# Recognizing a helical surface on a bacterial endonuclease

A protein surface that mixes aromatic side chains, glycines and charges poses several chemical problems at once. A partner must cover the nonpolar groups, follow the exposed backbone, and compensate for any polar group it buries. This bacterial endonuclease presented such a surface to a helical minibinder of 72 residues. All structures here were modeled, so every effect on binding is a prediction, not a measurement.

Target sequence: MENKNLQPWFVTGLVDGEGCFSVSFTLRKRLKIGIETRPSFSISLNRRDLVLIKKVHTFFGCGAVRYSKSDRTYKYEVRSIKDLITKILPHFKRYSLQGDKSKDFTIFQEICKDIHANHHLSKKFLSNIISKAYEMNPSGKRKHEKAELLRMLGEIMV

Starting binder: MSSEEEQLISLIALYKYGSKKNKKAVIRLMSKNPPLENALKKLYEENKDDPDMSKLLEEIIKEVDKESKKEQ

Computed backbone of the complex, before any changes:
Amino acid sequence: MENKNLQPWFVTGLVDGEGCFSVSFTLRKRLKIGIETRPSFSISLNRRDLVLIKKVHTFFGCGAVRYSKSDRTYKYEVRSIKDLITKILPHFKRYSLQGDKSKDFTIFQEICKDIHANHHLSKKFLSNIISKAYEMNPSGKRKHEKAELLRMLGEIMV
Amino acid sequence: MSSEEEQLISLIALYKYGSKKNKKAVIRLMSKNPPLENALKKLYEENKDDPDMSKLLEEIIKEVDKESKKEQ
């Protein structure tokens, strides 16, 4: 077969350019802690790069590819903490990011480890996770203000 | 593969798929790093038979040379 896995350093450069490490928070009344913590690794590419995004999916061996008709993009995304810990993080530990996303990855790795250890289910640890996450992607937009989330944690005493 | 060659592969991908800001950052990094610049030119000579790769590498080399002249 001529079809080969992508070169690992190429994958790192692609992610440096088009990748996103994200930790978001959603209010969930049914959770005892009241806040759901959602880690995500993703790459969004124009529809003309379908072959490339499929190779990325094969390269990591996890996650899903979805098409956005409104954006004309394919999005490769990994949300499973098990897959993030076992398949995503190890790649970037060995093949380090060279650009701006290196700082985001460092924080993302710390938070993924906390989530894997269920620290996001503890009021004390979750406040620290929120503070770390809000240092990521400083030019991005967030659904909630950091202070709002921290205040809600203080109100979850019962 | 040397450390410079591994870094080069990653930087070329960052140039190709990154923002205008990313492209400029890659060019500046290479212009201030003679081993990377030399590896880039070697890669270009090794890939002249690949039209897409040679075009990309030639573009990067021209931008790196232009950036290096600003430093003088």

The binder's first helix lay along a target helix bearing W9, F10, G13 and L14. Binder I9, A13 and Y17 all met target F10, while binder E6 and S10 rested on target W9. At the margin, binder Q7 hydrogen-bonded to the target's loop residue Q98. Each variant was built on the current lead and compared with it.

## S10A+N22R+E59D

S10A+N22R+E59D was predicted to strengthen binding and became the current lead. In the first helix, alanine gave up serine's hydrogen bonds to the backbone of target W9 and G13 but still packed on W9. In the second, N22 had only grazed the target, whereas arginine formed a salt bridge with target D100, despite lying near the positive K101. Position 59 made no lasting contact. The new ion pair plausibly helped, although no substitution was isolated.

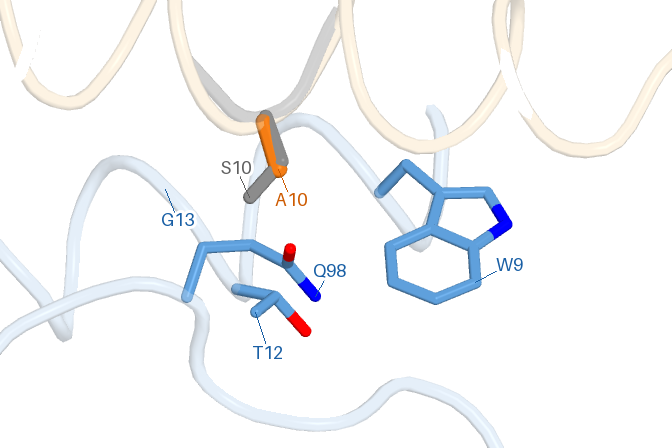
S10A near target W9, T12, G13 and Q98, with the old side chain gray, the new one orange and target residues blue. Dashes in these pictures mark polar contacts in a single prediction; some don't hold up in repeat predictions, and the text doesn't count them.

## I9V+A10R+Y17D

I9V+A10R+Y17D was predicted to weaken binding greatly, leaving no reliable pose. Binder I9 and Y17 had covered target F10, with Y17 also reaching L14 and L52. Valine and aspartate offered less nonpolar surface, and arginine probably crowded alanine's place beside target W9.

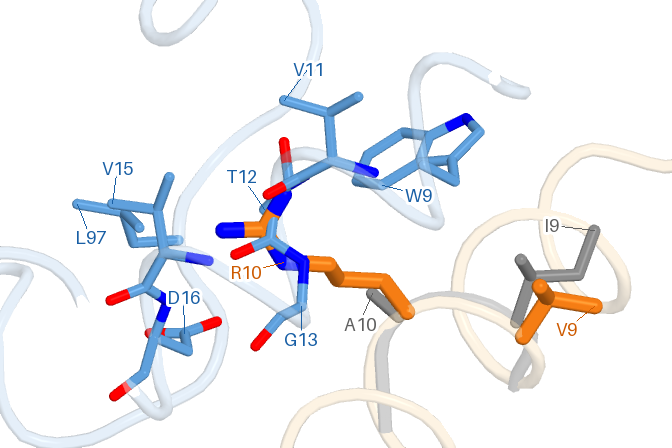
A10R and I9V, overlaid on the earlier pose, near target W9, T12, G13 and D16.

## A10R+L11V+G18V

With A10R+L11V+G18V, predicted binding again weakened sharply, and the binder could not be placed with confidence. Binder L11 and the loop residue G18 had only brushed target Q98 and G17, respectively. Arginine at position 10 was the recurring suspect, though replacing glycine could also have strained the loop.

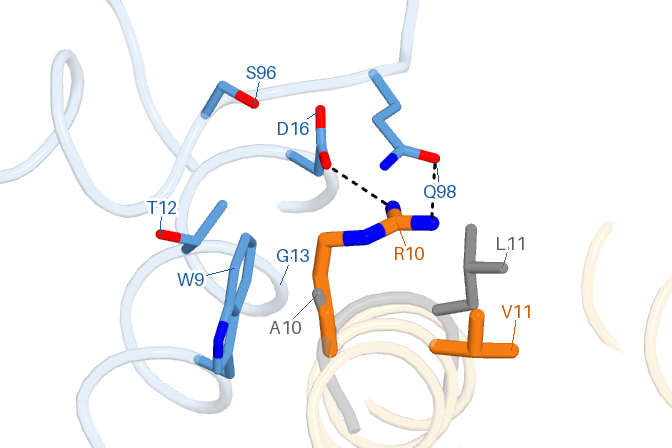
A10R and L11V near target W9, G13 and Q98.

## Q7E+I9D+Y17K

Q7E+I9D+Y17K was predicted to weaken binding severely, with no dependable complex. Charges replaced the two hydrophobic contacts flanking target F10, where shedding their water would probably be costly. Glutamate also lacked the amide donor that binder Q7 could offer target Q98.

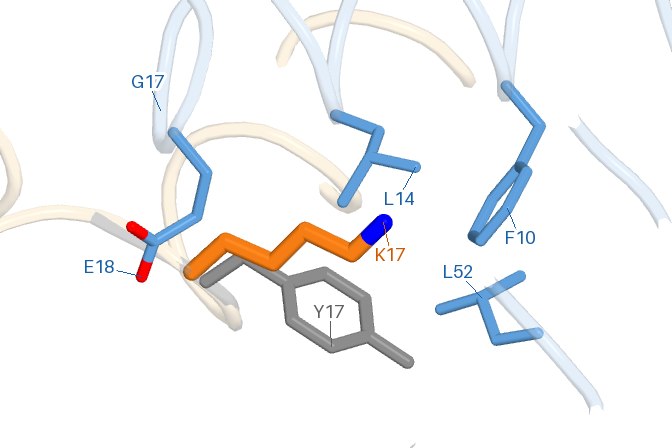
Y17K, overlaid on the earlier pose, near target F10, L14 and L52.

## A10V+Y17W

A large predicted weakening followed A10V+Y17W, and the pose became uncertain. Both substitutions added nonpolar bulk. Branched valine may not have fitted against target W9, or tryptophan may have outgrown tyrosine's patch on target F10, L14 and L52.

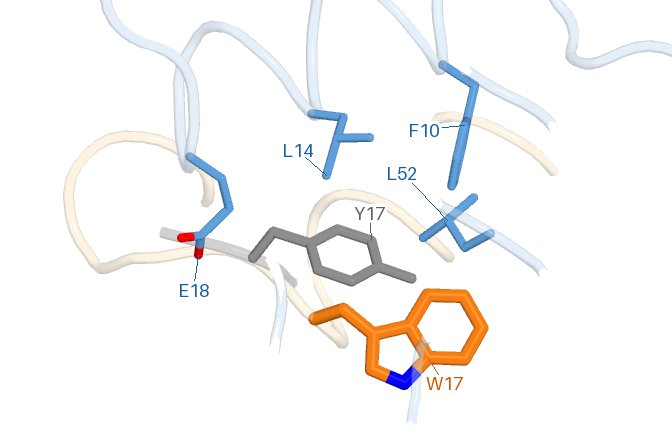
Y17W near target F10, L14, E18 and L52.

## I9P+A13K+L29K

I9P+A13K+L29K was predicted to weaken binding drastically and yielded no credible pose. Proline likely disturbed the first helix where I9 had packed on target Q7, W9 and F10. Lysine needed far more room than A13 had occupied against target F10 and G13. Binder L29 had made no persistent target contact.

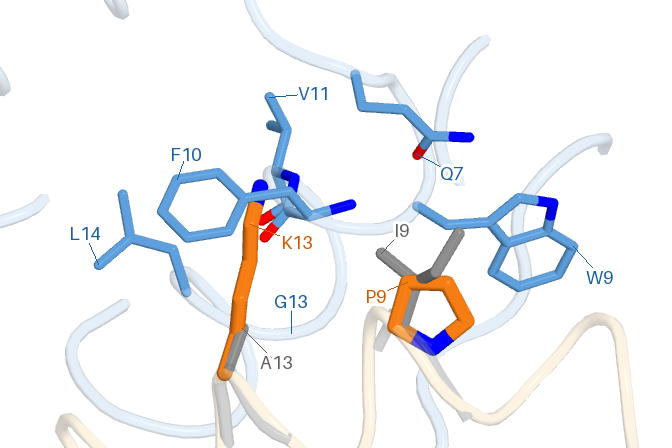
I9P and A13K, overlaid on the earlier pose, near target Q7, W9, F10 and G13.

## Q7L+A10K

For Q7L+A10K, the prediction was much weaker binding, without a settled pose. Leucine could not reproduce glutamine's hydrogen bond to target Q98. Lysine, like arginine and valine before it, may have been too large for position 10 beside target W9.

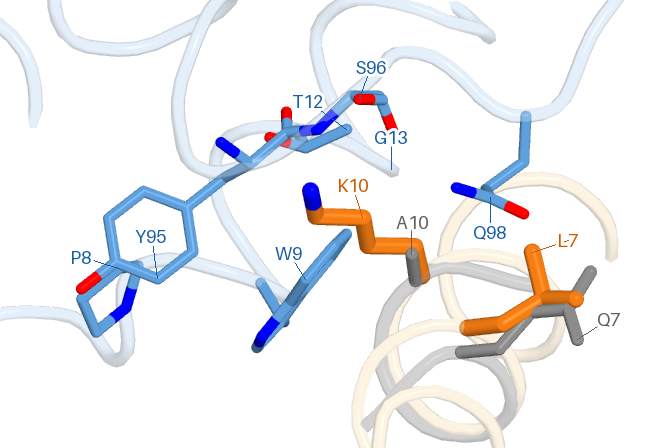
A10K and Q7L, overlaid on the earlier pose, near target W9, G13 and Q98.

## Q7E+L14F

Q7E+L14F was predicted to weaken binding substantially, and no trustworthy pose emerged. Binder L14 had packed on target D16, where a rigid ring might fit poorly. The added charge at the hydrogen bond to target Q98 offered an equally possible explanation.

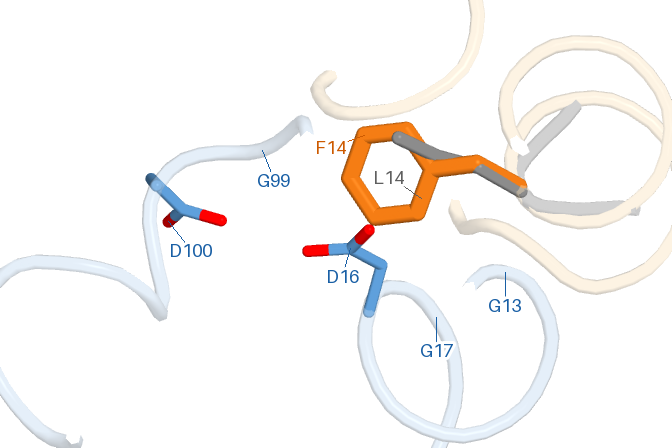
L14F, overlaid on the earlier pose, near target G13, D16 and G99.

## Q7L+R22N+P34G

Q7L+R22N+P34G was predicted to weaken binding, though less severely. Leucine still packed on target Q98 but lost the hydrogen bond, and asparagine gave up the salt bridge to target D100. Position 34, in the third helix, had no stable contact either way. Both polar losses may have mattered. Because the pose survived with Q7L here, A10K became the likelier cause of the disruption in Q7L+A10K.

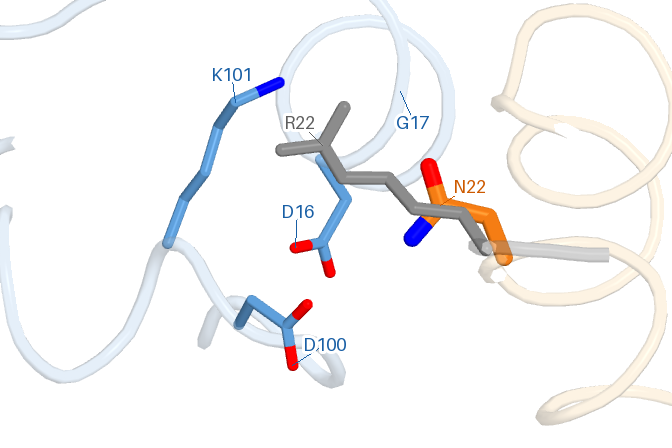
R22N near target D16, G17, D100 and K101.

## L11M+L14F

L11M+L14F weakened predicted binding greatly and left the placement unresolved. Binder L11 had made only glancing contact with target Q98. Phenylalanine at position 14 had now twice accompanied a lost pose, suggesting a poor fit near target D16.

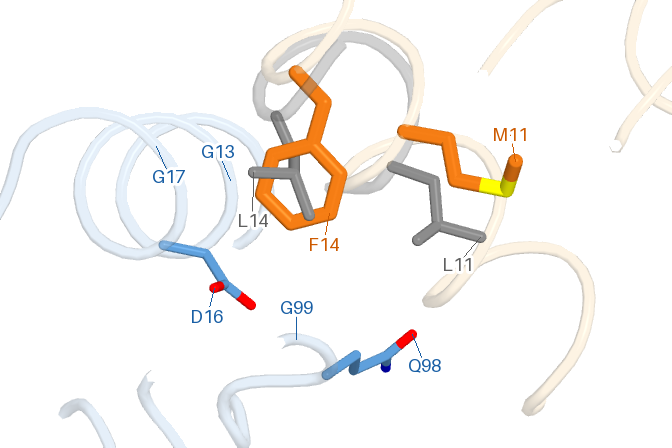
L14F and L11M near target G13, D16 and Q98.

## E6I+Q7E+L11F

E6I+Q7E+L11F was predicted to weaken binding steeply, with no convincing pose. Isoleucine put a branched side chain where binder E6 had lain on target W9, while the other substitutions brought charge and bulk toward target Q98. Their effects could not be separated.

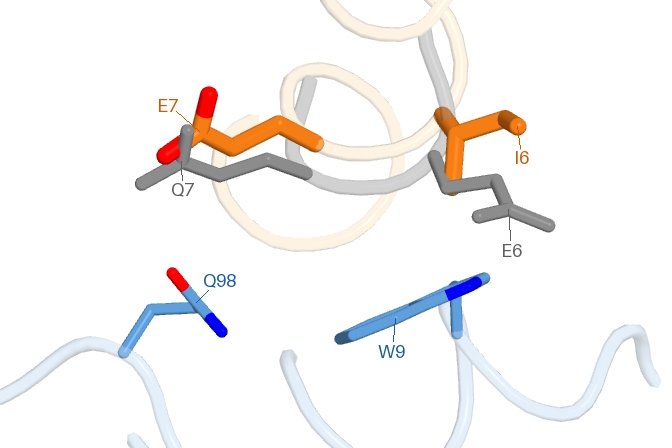
Q7E and E6I near target W9 and Q98.

## A13Q+R22F

Far weaker binding was predicted for A13Q+R22F, whose pose was unreliable. Glutamine probably overfilled alanine's space against target F10 and G13, and phenylalanine could not replace arginine's ion pair with target D100.

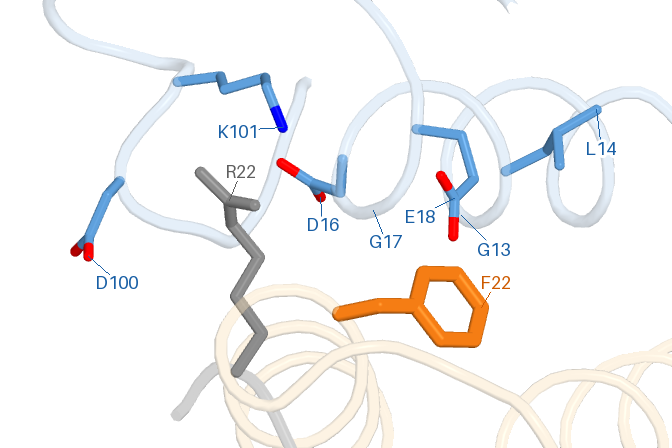
R22F near target D16, G17, D100 and K101.

## L14M+M30I

L14M+M30I was predicted to strengthen binding and became the current lead. Leucine had packed only on target D16. Methionine packed on target G13, D16 and G99, and its backbone hydrogen-bonded to that of G13. Binder R22 also gained a hydrogen bond to the backbone of target D16.

A flexible, unbranched side chain could plausibly follow this glycine-rich surface better than leucine or phenylalanine. Position 30 made no steady target contact, but an indirect contribution from M30I remained possible.

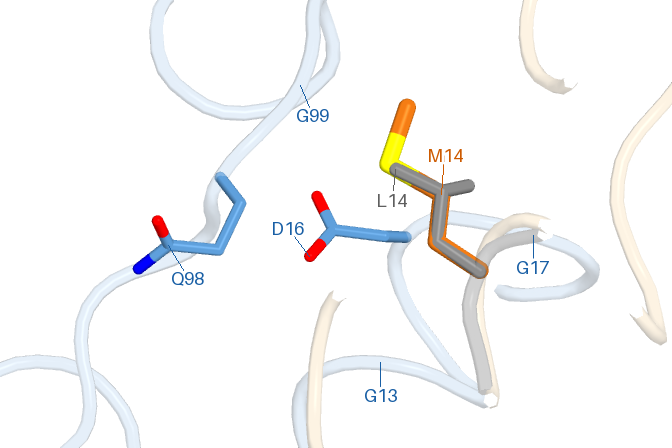
L14M near target G13, D16 and G99.

## Y17F+A25E

Y17F+A25E left predicted binding essentially unchanged, so the current lead stayed. Phenylalanine retained tyrosine's packing on target F10, L14 and L52, suggesting that the ring mattered more than the hydroxyl.

In the second helix, E25 reached where alanine had not, packing on target G99 and D100 and hydrogen-bonding to the backbone of D100, close to its like charge. Binder R22 gained packing on target K101 but lost its salt bridge and backbone hydrogen bond, and binder M14 lost contact with target G99. Gains and losses apparently canceled.

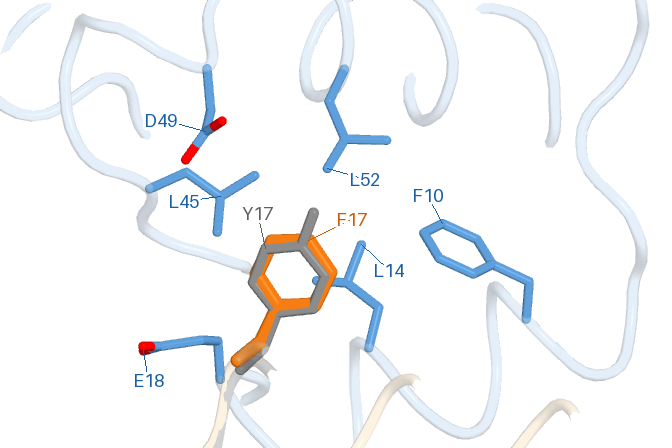
Y17F near target F10, L14, L45 and L52.

## L11F+K21R

L11F+K21R was predicted to weaken binding greatly. Phenylalanine packed on target Q98, as leucine did in the current lead, and arginine in the second helix turned lysine's faint contact with target D100 into a salt bridge. These contacts did not explain the loss.

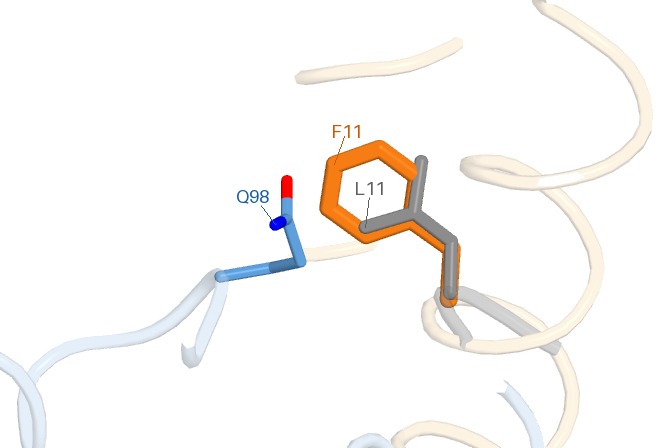
L11F beside target Q98.

## E6D+I9L

Predicted binding weakened sharply with E6D+I9L. Aspartate kept its packing on target W9 and added a hydrogen bond to it. Leucine, however, touched only target Q7, losing isoleucine's contacts with W9 and F10. That lost aromatic coverage probably outweighed the new bond, suggesting that shape mattered even between isomers.

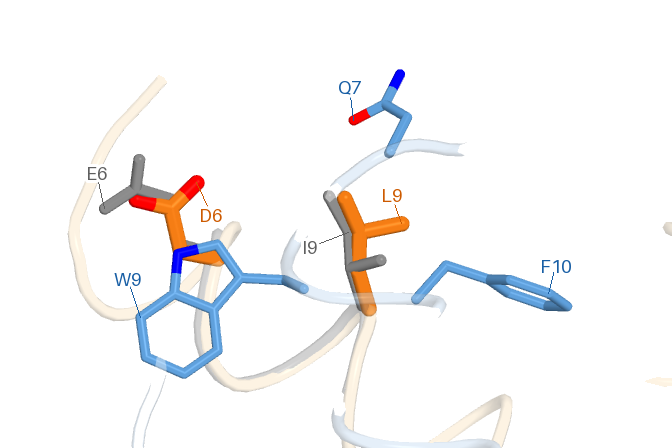
I9L and E6D near target Q7, W9 and F10.

## E6N+K21R

E6N+K21R made no appreciable difference to predicted binding and was not carried forward. Asparagine packed on target W9 as glutamate had, and R21 again paired with target D100, to no evident net benefit. Since K21R was tolerated here, L11F became the likelier source of the loss in L11F+K21R.

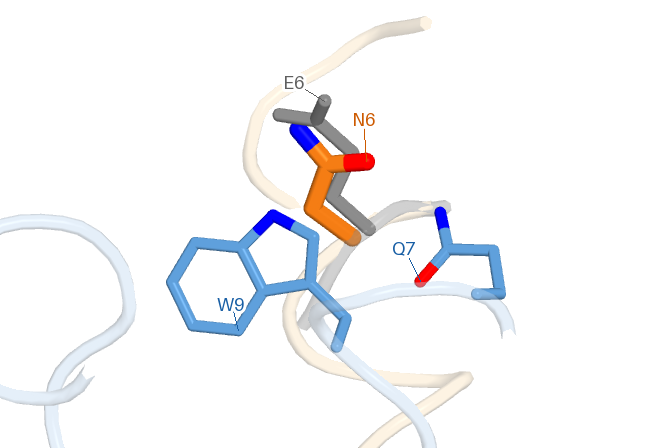
E6N near target Q7 and W9.

## E6Q+I9M+A13S

E6Q+I9M+A13S was predicted to weaken binding severely, with no well-defined pose. All three positions had packed against target W9 or F10. Methionine may have lacked isoleucine's fit, and serine may have buried an unsatisfied hydroxyl against target F10 and G13.

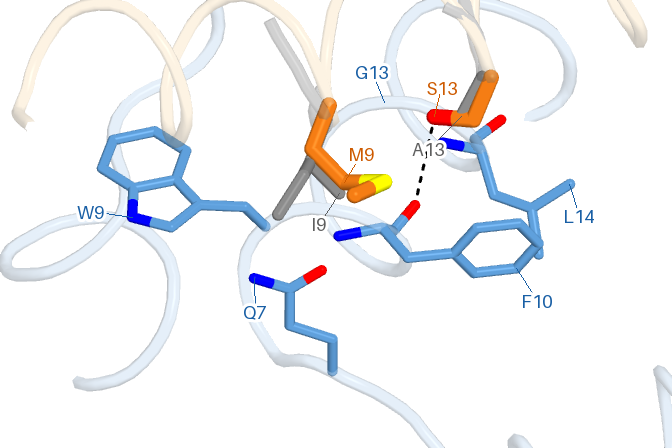
A13S and I9M near target W9, F10 and G13.

## E6N+A25E

With E6N+A25E, predicted binding held about level, and the current lead was retained. Asparagine preserved the contact with target W9, and E25 again packed on target G99 and D100 and bonded to the backbone of D100. Binder R22 kept its salt bridge and gained packing on target K101, but its hydrogen bond to target D16 disappeared, as did binder M14's contact with target G99. Once more, contacts seemed to have been exchanged without net gain.

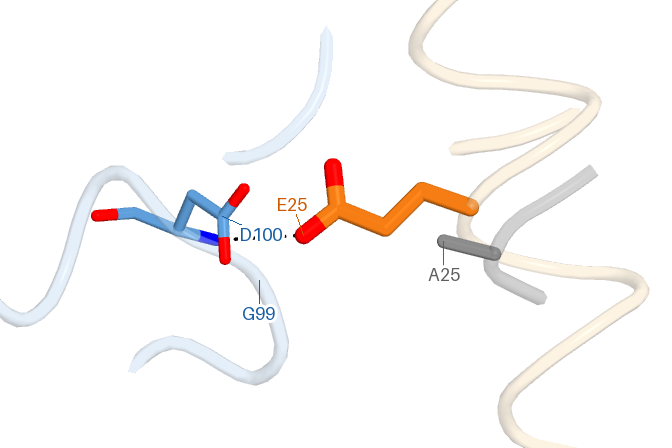
A25E near target G99 and D100.

## The final design

The best design overall combined S10A+N22R+E59D with L14M+M30I. It had a confidently modeled interface and was predicted to bind far more strongly than the starting binder.

Final binder: MSSEEEQLIALIAMYKYGSKKRKKAVIRLISKNPPLENALKKLYEENKDDPDMSKLLEDIIKEVDKESKKEQ

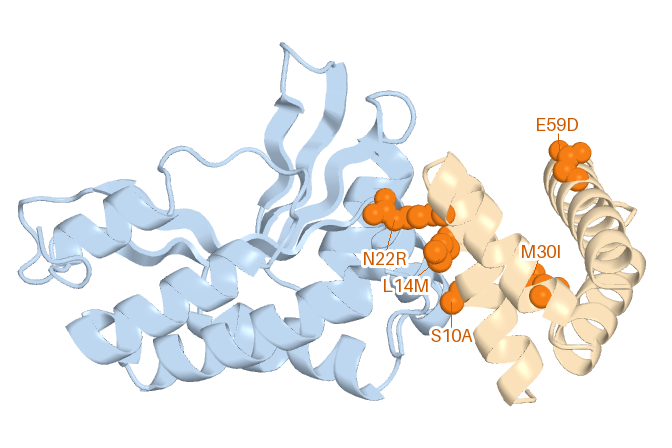
The final complex, with the target pale blue, the binder pale orange and side chains that differ from the start as orange spheres.

## What this target wants from a binder

The predictions favored a closely fitted first helix, although the grouped substitutions left each preference an inference. Binder I9, A10 and A13 covered target W9, F10 and G13, calling for isoleucine's particular shape at 9 and very small side chains at 10 and 13. Position 17 suited a tyrosine or phenylalanine ring against target F10, L14 and L52. Flexible methionine at 14 fitted across target G13, D16 and G99.

Around this core, the models favored glutamine at binder position 7 and leucine at 11 beside target Q98, with arginine at 22 engaging target D100 and the backbone of D16. Position 6 accepted glutamate or asparagine.

The predictions argued against bulk at 10 or 13, charge at 9 or 17, and phenylalanine at 11 or 14. Extra polar contacts to target D100 from positions 21 or 25 brought no evident advantage.